Biochemist: The target is a cupin domain-containing protein from Gaiella sp.: MSYKALDADEMNVTWGTFRMVRHELGGTAFGLNQIDFPPYKVGPEHDEMQSGQEEIYYCISGSGTLTIDGDPVELRPGRYILVSPDAKRHPEAGEDGMSFICAGGVPGGVYEPWVPPEE

The starting nanobody, numbered sequentially, is: QVQLQESGGGLVQAGGSLRLSCAASGRINSSYQMGWFRQAPGTEREFVAAIDLYDGNTYYADSVKGRFTISIDKAKNTVYLQMNSLKPEDTAVYYCAAALWVSALQLKEYWGQGTQVTVSS

Predicted starting complex, target first:
């Protein structure tokens, strides 16, 4: 087949909050995860210097903030945020929680897919 | 860097209880999640339960909600899985795991050796 389609509720939820969408679909060219935070959950601050990835965040539902180098940027449905690899960022869900995706790739480079543990 | 050792598996009758333990050594801090996965023969390893060490939130697969409870003793770096009302379909090798976000798209995962749980009918 030339494509594969899955609804979010057909995908495994690992670690309680993650759907590893690229892996579930079998893609190899760029990363994509869906993350579902309960209300007020704060994700860890990090950068992407080791991976070299630029990332785009997009809020599917709910709302929250992506704090980037100390600057709180609203994540809400319909908003796209591009983050460079060297920026420190962390997401935080609002009172209704937040479902968001993160897509990533290496500018001018080859994506190195995450490999599942059972292999 | 992180090593995990499970214990507490065994044979139990349906309706019974077991408590699994997972002792962690190495550098575990509040940036990690710890949890349990399981794998029955011929199936993929599946998520069972997790606890976020920063905020204490717990997460469960739907198949175990209300029956299993994850907890942690931070002083001992030990995570527990209390399994009640066990069913034959809970039969599997149970793996302790720890995860650290290396990037938004990559988790660094550490795995124990596994402990067998067998639930007889």
């Amino acid at each position: 087949m030339s494509y594969k389609a899955l609804d979010a509720d057909e995908m495994n939820v690992t670690w309680g909050t993650f759907r590893m969408v690229r892996h579930e679909l079998g893609g190899t060219a760029f990363g994509l995860n869906q993350i579902d935070f309960p209300p007020y959950k704060v994700g860890p601050e990090h950068d992407e210097m080791q991976s070299g990835q630029e990332e785009i965040y997009y809020c599917i539902s709910g709302s929250g903030t992506l704090t980037i180098d100390g600057d709180p940027v609203e994540l809400r449905p319909g908003r796209y945020i591009l983050v460079s690899p060297d920026a420190k960022r962390h997401p935080e869900a609002g009172e209704d929680g937040m479902s968001f995706i993160c897509a990533g790739g290496v500018p001018g480079g080859v994506y190195e897919p995450w490999v599942p543990p059972e292999e | 860097q992180v090593q995990l050792q499970e214990s507490g598996g065994g044979l139990v009758q349906a309706g019974g209880s077991l408590r699994l333990s997972c002792a962690a050594s190495g550098r575990i801090n509040s940036s990690y999640q710890m949890g349990w996965f399981r794998q029955a023969p011929g199936t993929e390893r599946e998520f069972v339960a997790a606890i976020d060490l920063y905020d204490g939130n717990t997460y469960y697969a739907d198949s175990v909600k209300g029956r299993f409870t994850i907890s942690i003793d931070k002083a001992k770096n030990t995570v527990y899985l209390q399994m009640n009302s066990l069913k034959p379909e809970d039969t599997a090798v149970y793996y302790c795991a720890a995860a650290l976000w290396v990037s938004a798209l990559q988790l660094k995962e550490y795995w124990g050796q596994g402990t067998q749980v067998t639930v007889s009918s």

Structural biologist: All structures and outcomes here are computed predictions, not measurements.

Biochemist: What does D52A in the binder's CDR2 do?

Structural biologist: It ranks worse than the starting design. D52 forms a salt bridge with target K41, while alanine makes no lasting contact, so the lost charge pairing probably explains the drop.

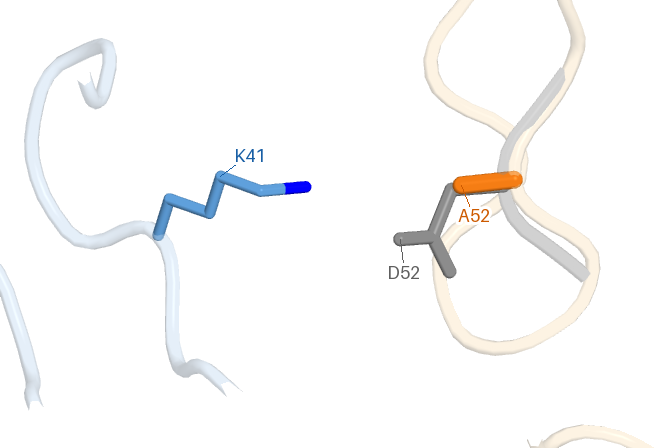
D52A beside target K41, with the old side chain gray, the new one orange and target residues blue. Here and below, any dashes link polar atoms that lie close in one sampled model; a bond that most other predictions lack is treated as absent in the text.

Biochemist: How about G35S in CDR1 with L107I in CDR3?

Structural biologist: That candidate ranks far worse, and its placement on the target is uncertain. In the incumbent, binder G35 grazes target W15 and binder L107 rests against target M20. This pairing alone cannot separate their effects.

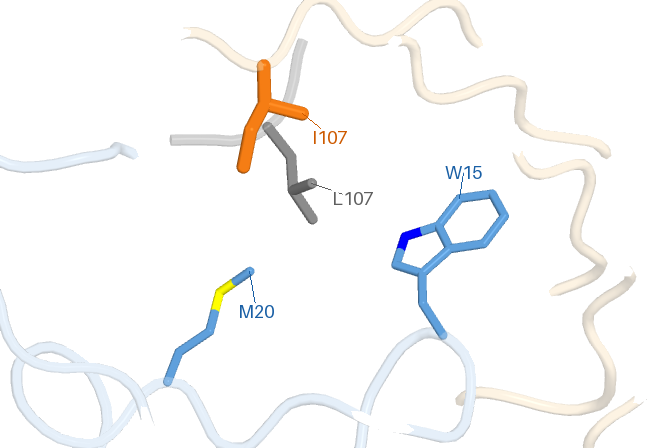
L107I near target W15 and M20, with the variant overlaid on the earlier design's pose.

Biochemist: And V102I in CDR3?

Structural biologist: It ranks about level, so the incumbent stays. Valine brushes target D47 and Q50, and isoleucine only skims target H46. An extra methyl group seems to matter little with so little contact.

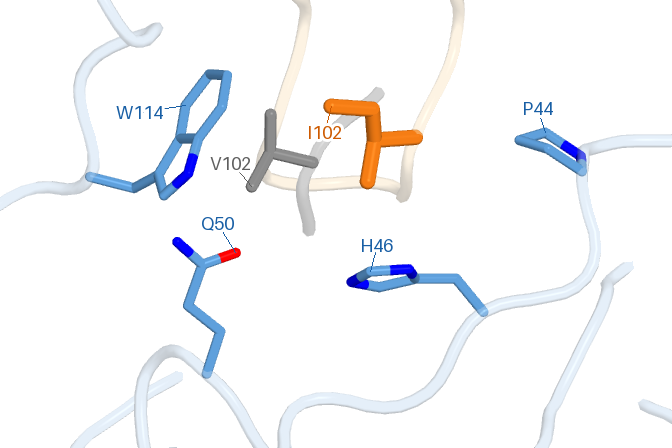
V102I near target P44, H46, Q50 and W114.

Biochemist: What if CDR3 takes A99L and W101F together?

Structural biologist: The pair underperforms in silico. Binder position 99 still meets target W15, and 101 still meets target F18 and P44. Elsewhere, binder Y54 and Q106 gain contacts, while Y59 loses target G16 and T17, and W111 loses target P117. These shifts offer no clear explanation.

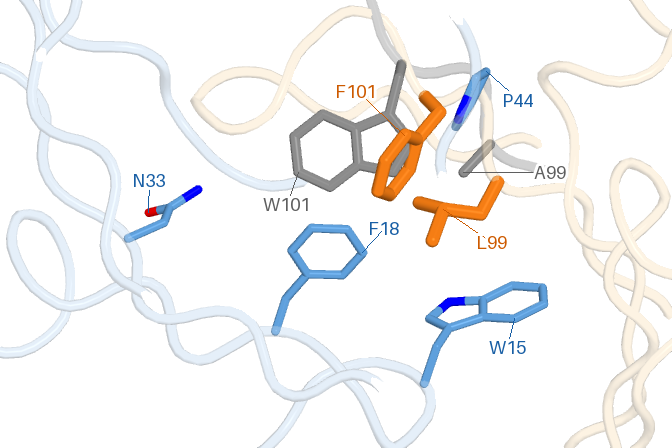
W101F and A99L among target W15, F18, N33 and P44.

Biochemist: What about G35S alone?

Structural biologist: It ranks far worse, with no reliable binding arrangement predicted. Glycine may leave room for target W15 that even serine would crowd. This change could account for the earlier result with L107I.

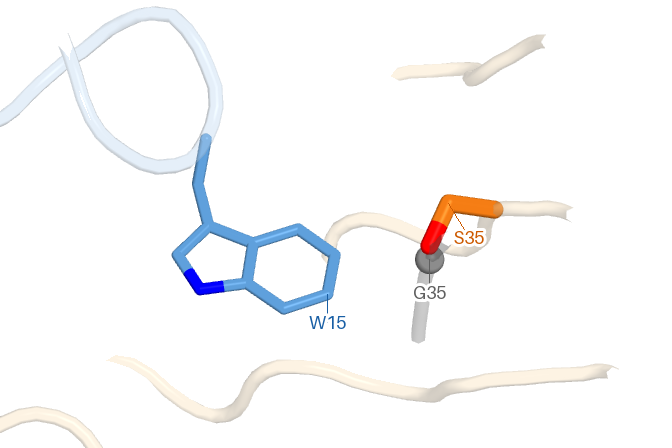
G35S next to target W15.

Biochemist: How does A50M in CDR2 with A97H in CDR3 fare?

Structural biologist: It underperforms by a wide margin in silico and has no dependable pose. Both binder alanines lie against target W15. Larger side chains plausibly fill the space its indole ring needs, though either change could be responsible.

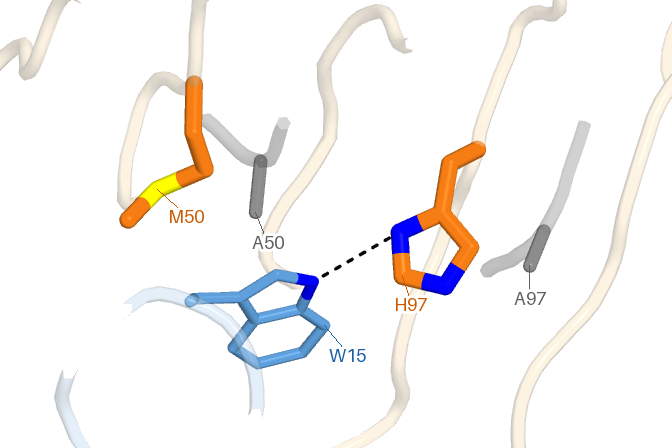
A97H and A50M around target W15.

Biochemist: And D52I with A104I in CDR3?

Structural biologist: This ranks far worse, with no trustworthy placement. Isoleucine cannot reproduce D52's salt bridge to target K41. Binder A104 touches target C102 and hydrogen-bonds through its backbone to target N33 and E48. A branched residue might disturb that, but its effect isn't isolated.

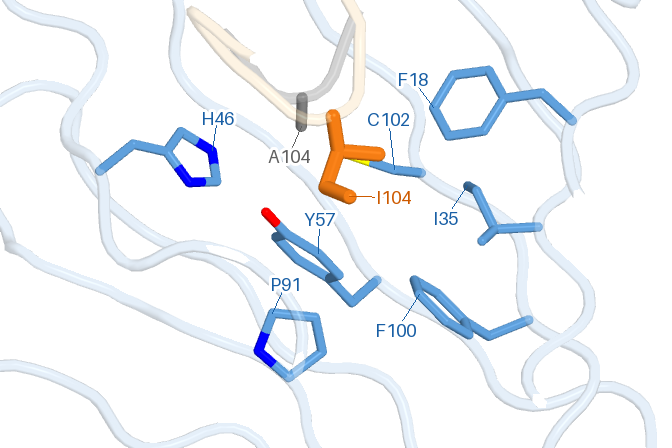
A104I among target F18, I35, H46, Y57, P91, F100 and C102.

Biochemist: What happens with A104F?

Structural biologist: It outperforms the starting design in silico and becomes the incumbent. The backbone bond to target E48 goes, but the N33 bond and C102 contact remain. The ring also reaches target F18, I35, F37, P44, H46, Y57, P91 and F100. It appears to fill a largely hydrophobic, aromatic pocket that alanine leaves empty.

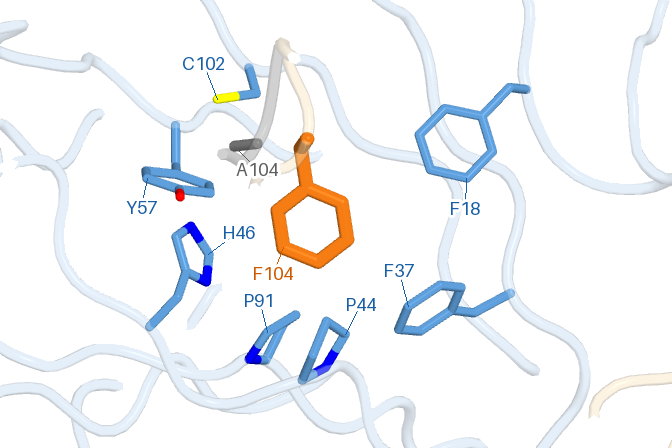
A104F surrounded by target F18, F37, P44, H46, Y57, P91 and C102.

Biochemist: Building on that, what about A97I with L105G in CDR3?

Structural biologist: The candidate ranks far worse, and its pose is unresolved. Binder A97 adjoins target W15, while L105 lies along target G31 to N33, E55 and C102 to G104. Isoleucine may crowd the tryptophan, or glycine may loosen the loop.

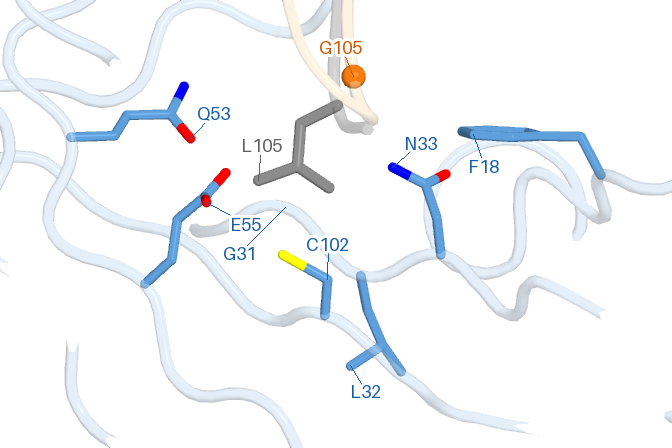
L105G near target F18, G31, L32, N33, Q53, E55 and C102.

Biochemist: And L105S?

Structural biologist: It ranks better and is carried forward. Serine covers less surface than leucine but keeps target C102 and A103, and hydrogen-bonds to target E55 through both side chain and backbone. A small hydroxyl group likely suits that carboxylate better than a hydrocarbon does. Binder V102 also gains a backbone bond to target H46.

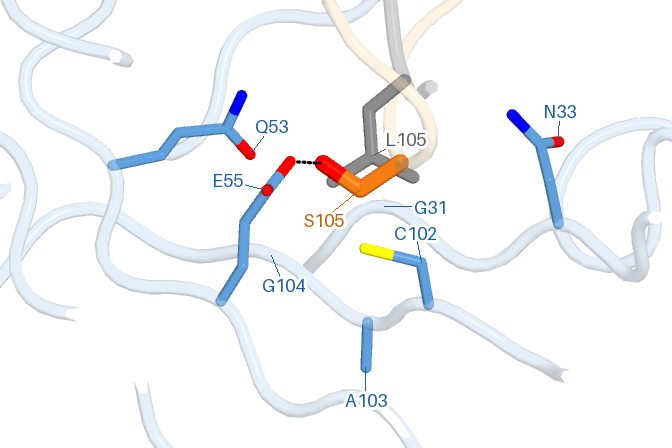
L105S beside target G31, N33, Q53, E55, C102, A103 and G104.

Biochemist: What does S103R in CDR3 do?

Structural biologist: It ties with the incumbent, near enough, and isn't kept. Serine's hydrogen bond to target E48 becomes a salt bridge. However, binder S105 loses its backbone bond to target E55, and F104 and L107 each lose some packing, perhaps cancelling the benefit.

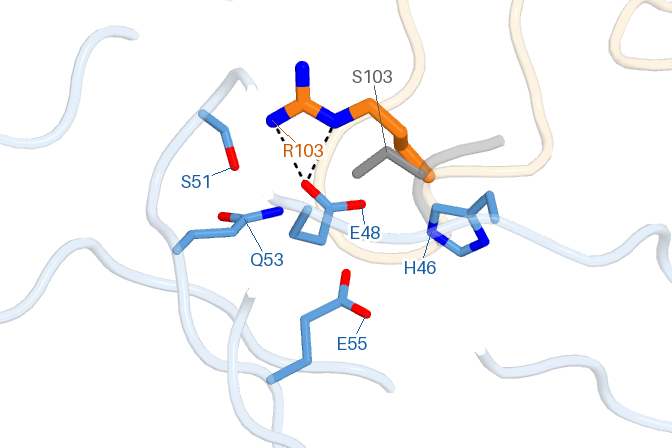
S103R near target H46, E48, S51, Q53 and E55.

Biochemist: How about L107M?

Structural biologist: The ranking is essentially unchanged, so leucine stays. Leucine touches target W15, F18 and M20, while methionine keeps W15 and F18. Either hydrophobic side chain seems adequate here.

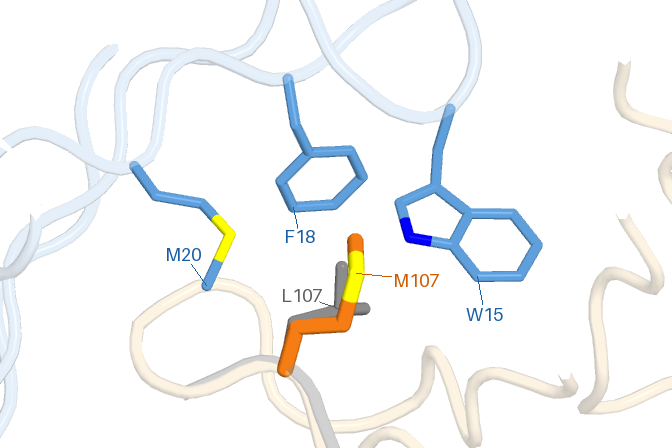
L107M against target W15, F18 and M20.

Biochemist: And Y54F in CDR2?

Structural biologist: It performs comparably in silico, and tyrosine remains. Both rings lie against target V42, G43 and P44, suggesting that the hydroxyl adds little.

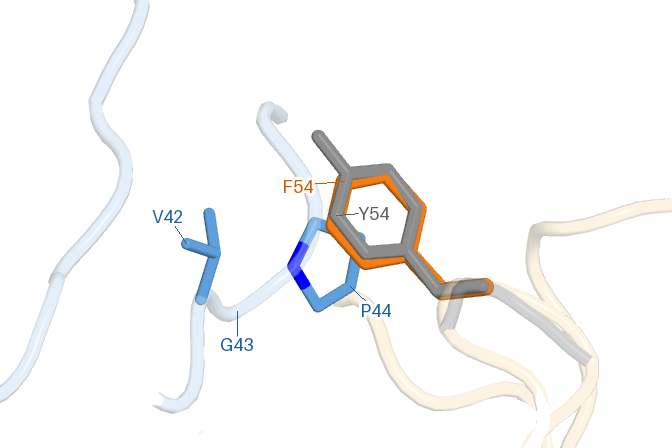
Y54F alongside target V42, G43 and P44.

Biochemist: What comes of M34L in CDR1 with S105T?

Structural biologist: They rank worse. Binder position 34 just grazes target W15 either way. Threonine gives up serine's bonds to target E55, bonding instead to target N33 and Q53, and binder E109 loses its backbone bond to target W114. The added methyl may shift the loop, although M34L could contribute.

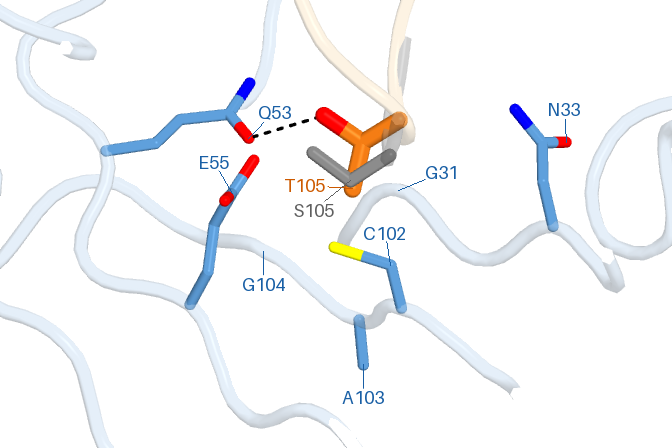
S105T among target G31, N33, Q53, E55, C102, A103 and G104.

Biochemist: What about S105W?

Structural biologist: It underperforms heavily in silico. Tryptophan covers more surface and hydrogen-bonds to target Q53 and E55, so bonding to E55 is not sufficient. Binder Y54 loses target V42 and P44, and binder Y59 loses its bond to target K41. I infer that the bulk pushes the nanobody into a less favorable position.

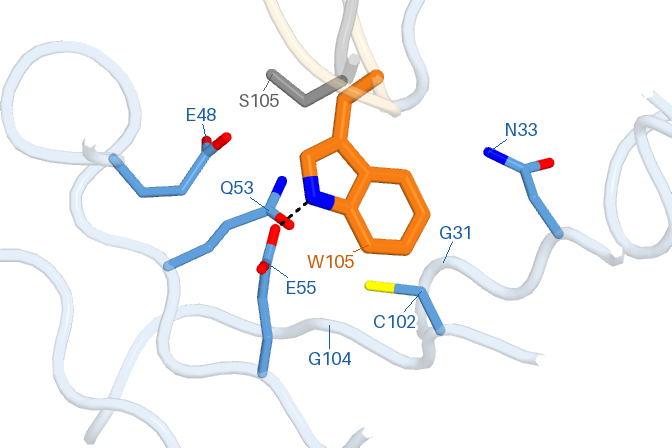
S105W near target G31, N33, E48, Q53, E55, C102 and G104, with the old binder overlaid on the new pose.

Biochemist: How do A99L and W101F fare on the present incumbent?

Structural biologist: Here they rank better, and both are kept. Leucine reaches target F18 as well as W15. At 101, tryptophan touches target F18, F37, K41, G43 and P44, whereas phenylalanine sits against P44 and H46. Binder S103 and Q106 gain hydrogen bonds to target E55 and Q53, respectively, though V102 loses target H46. The same pair underperforms on the starting design, so its value apparently depends on having F104, S105 or both.

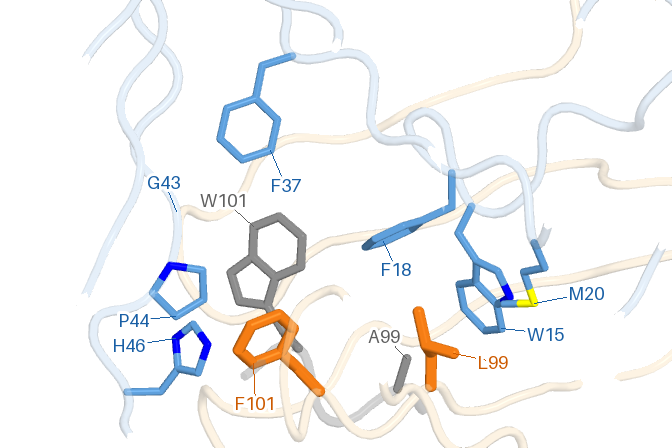
W101F and A99L among target W15, F18, M20, F37, G43, P44 and H46.

Biochemist: And Y54L with F101G?

Structural biologist: That combination ranks worse. At 54, leucine keeps target P44 but loses G43, while glycine at 101 gives up target P44 and H46. Binder F104 also loses target P44 and Y57. Removing both rings probably weakens packing around that target loop, though their shares can't be separated.

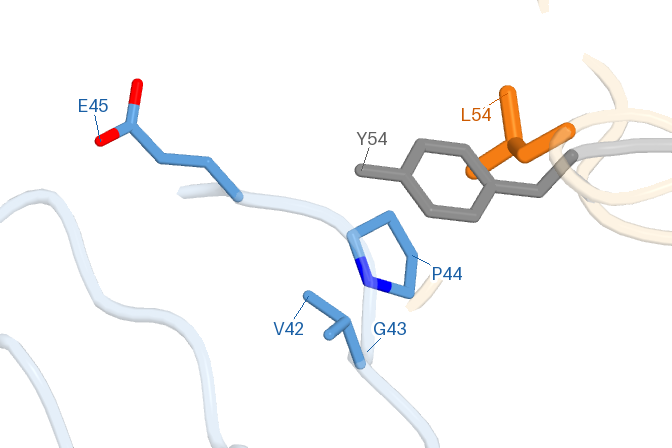
Y54L beside target V42, G43, P44 and E45.

Biochemist: Which design comes out best overall?

Structural biologist: The one carrying A99L, W101F, A104F and L105S. It ranks far better than the start, with a confidently predicted interface: QVQLQESGGGLVQAGGSLRLSCAASGRINSSYQMGWFRQAPGTEREFVAAIDLYDGNTYYADSVKGRFTISIDKAKNTVYLQMNSLKPEDTAVYYCAALLFVSFSQLKEYWGQGTQVTVSS

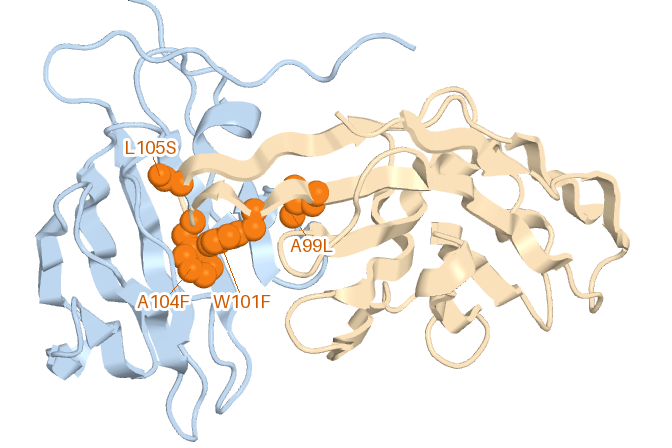
The final complex, with the target pale blue, the binder pale orange and side chains differing from the start shown as orange spheres.

Biochemist: So what does this target want from a binder?

Structural biologist: The predictions favor phenylalanine at binder position 104, filling the pocket lined by target F18, Y57 and F100, and a small polar serine at 105, bonding to target Q53 and E55. With those present, they favor L99 and F101 together. Target W15 sits among binder Q33, F37, F47, A50, A97 and L99 and seems to need room, so keep G35 and probably the alanines at 50 and 97.

They also favor an acidic residue at binder position 52 facing target K41, which binder D55 pairs with too. A ring at 54, a hydrophobic residue at 107 and a hydrogen-bond donor at 103 suit the modelled interface, with some latitude in each. They argue against bulk at 105, losing the charge at 52 and removing the rings at 54 and 101 together.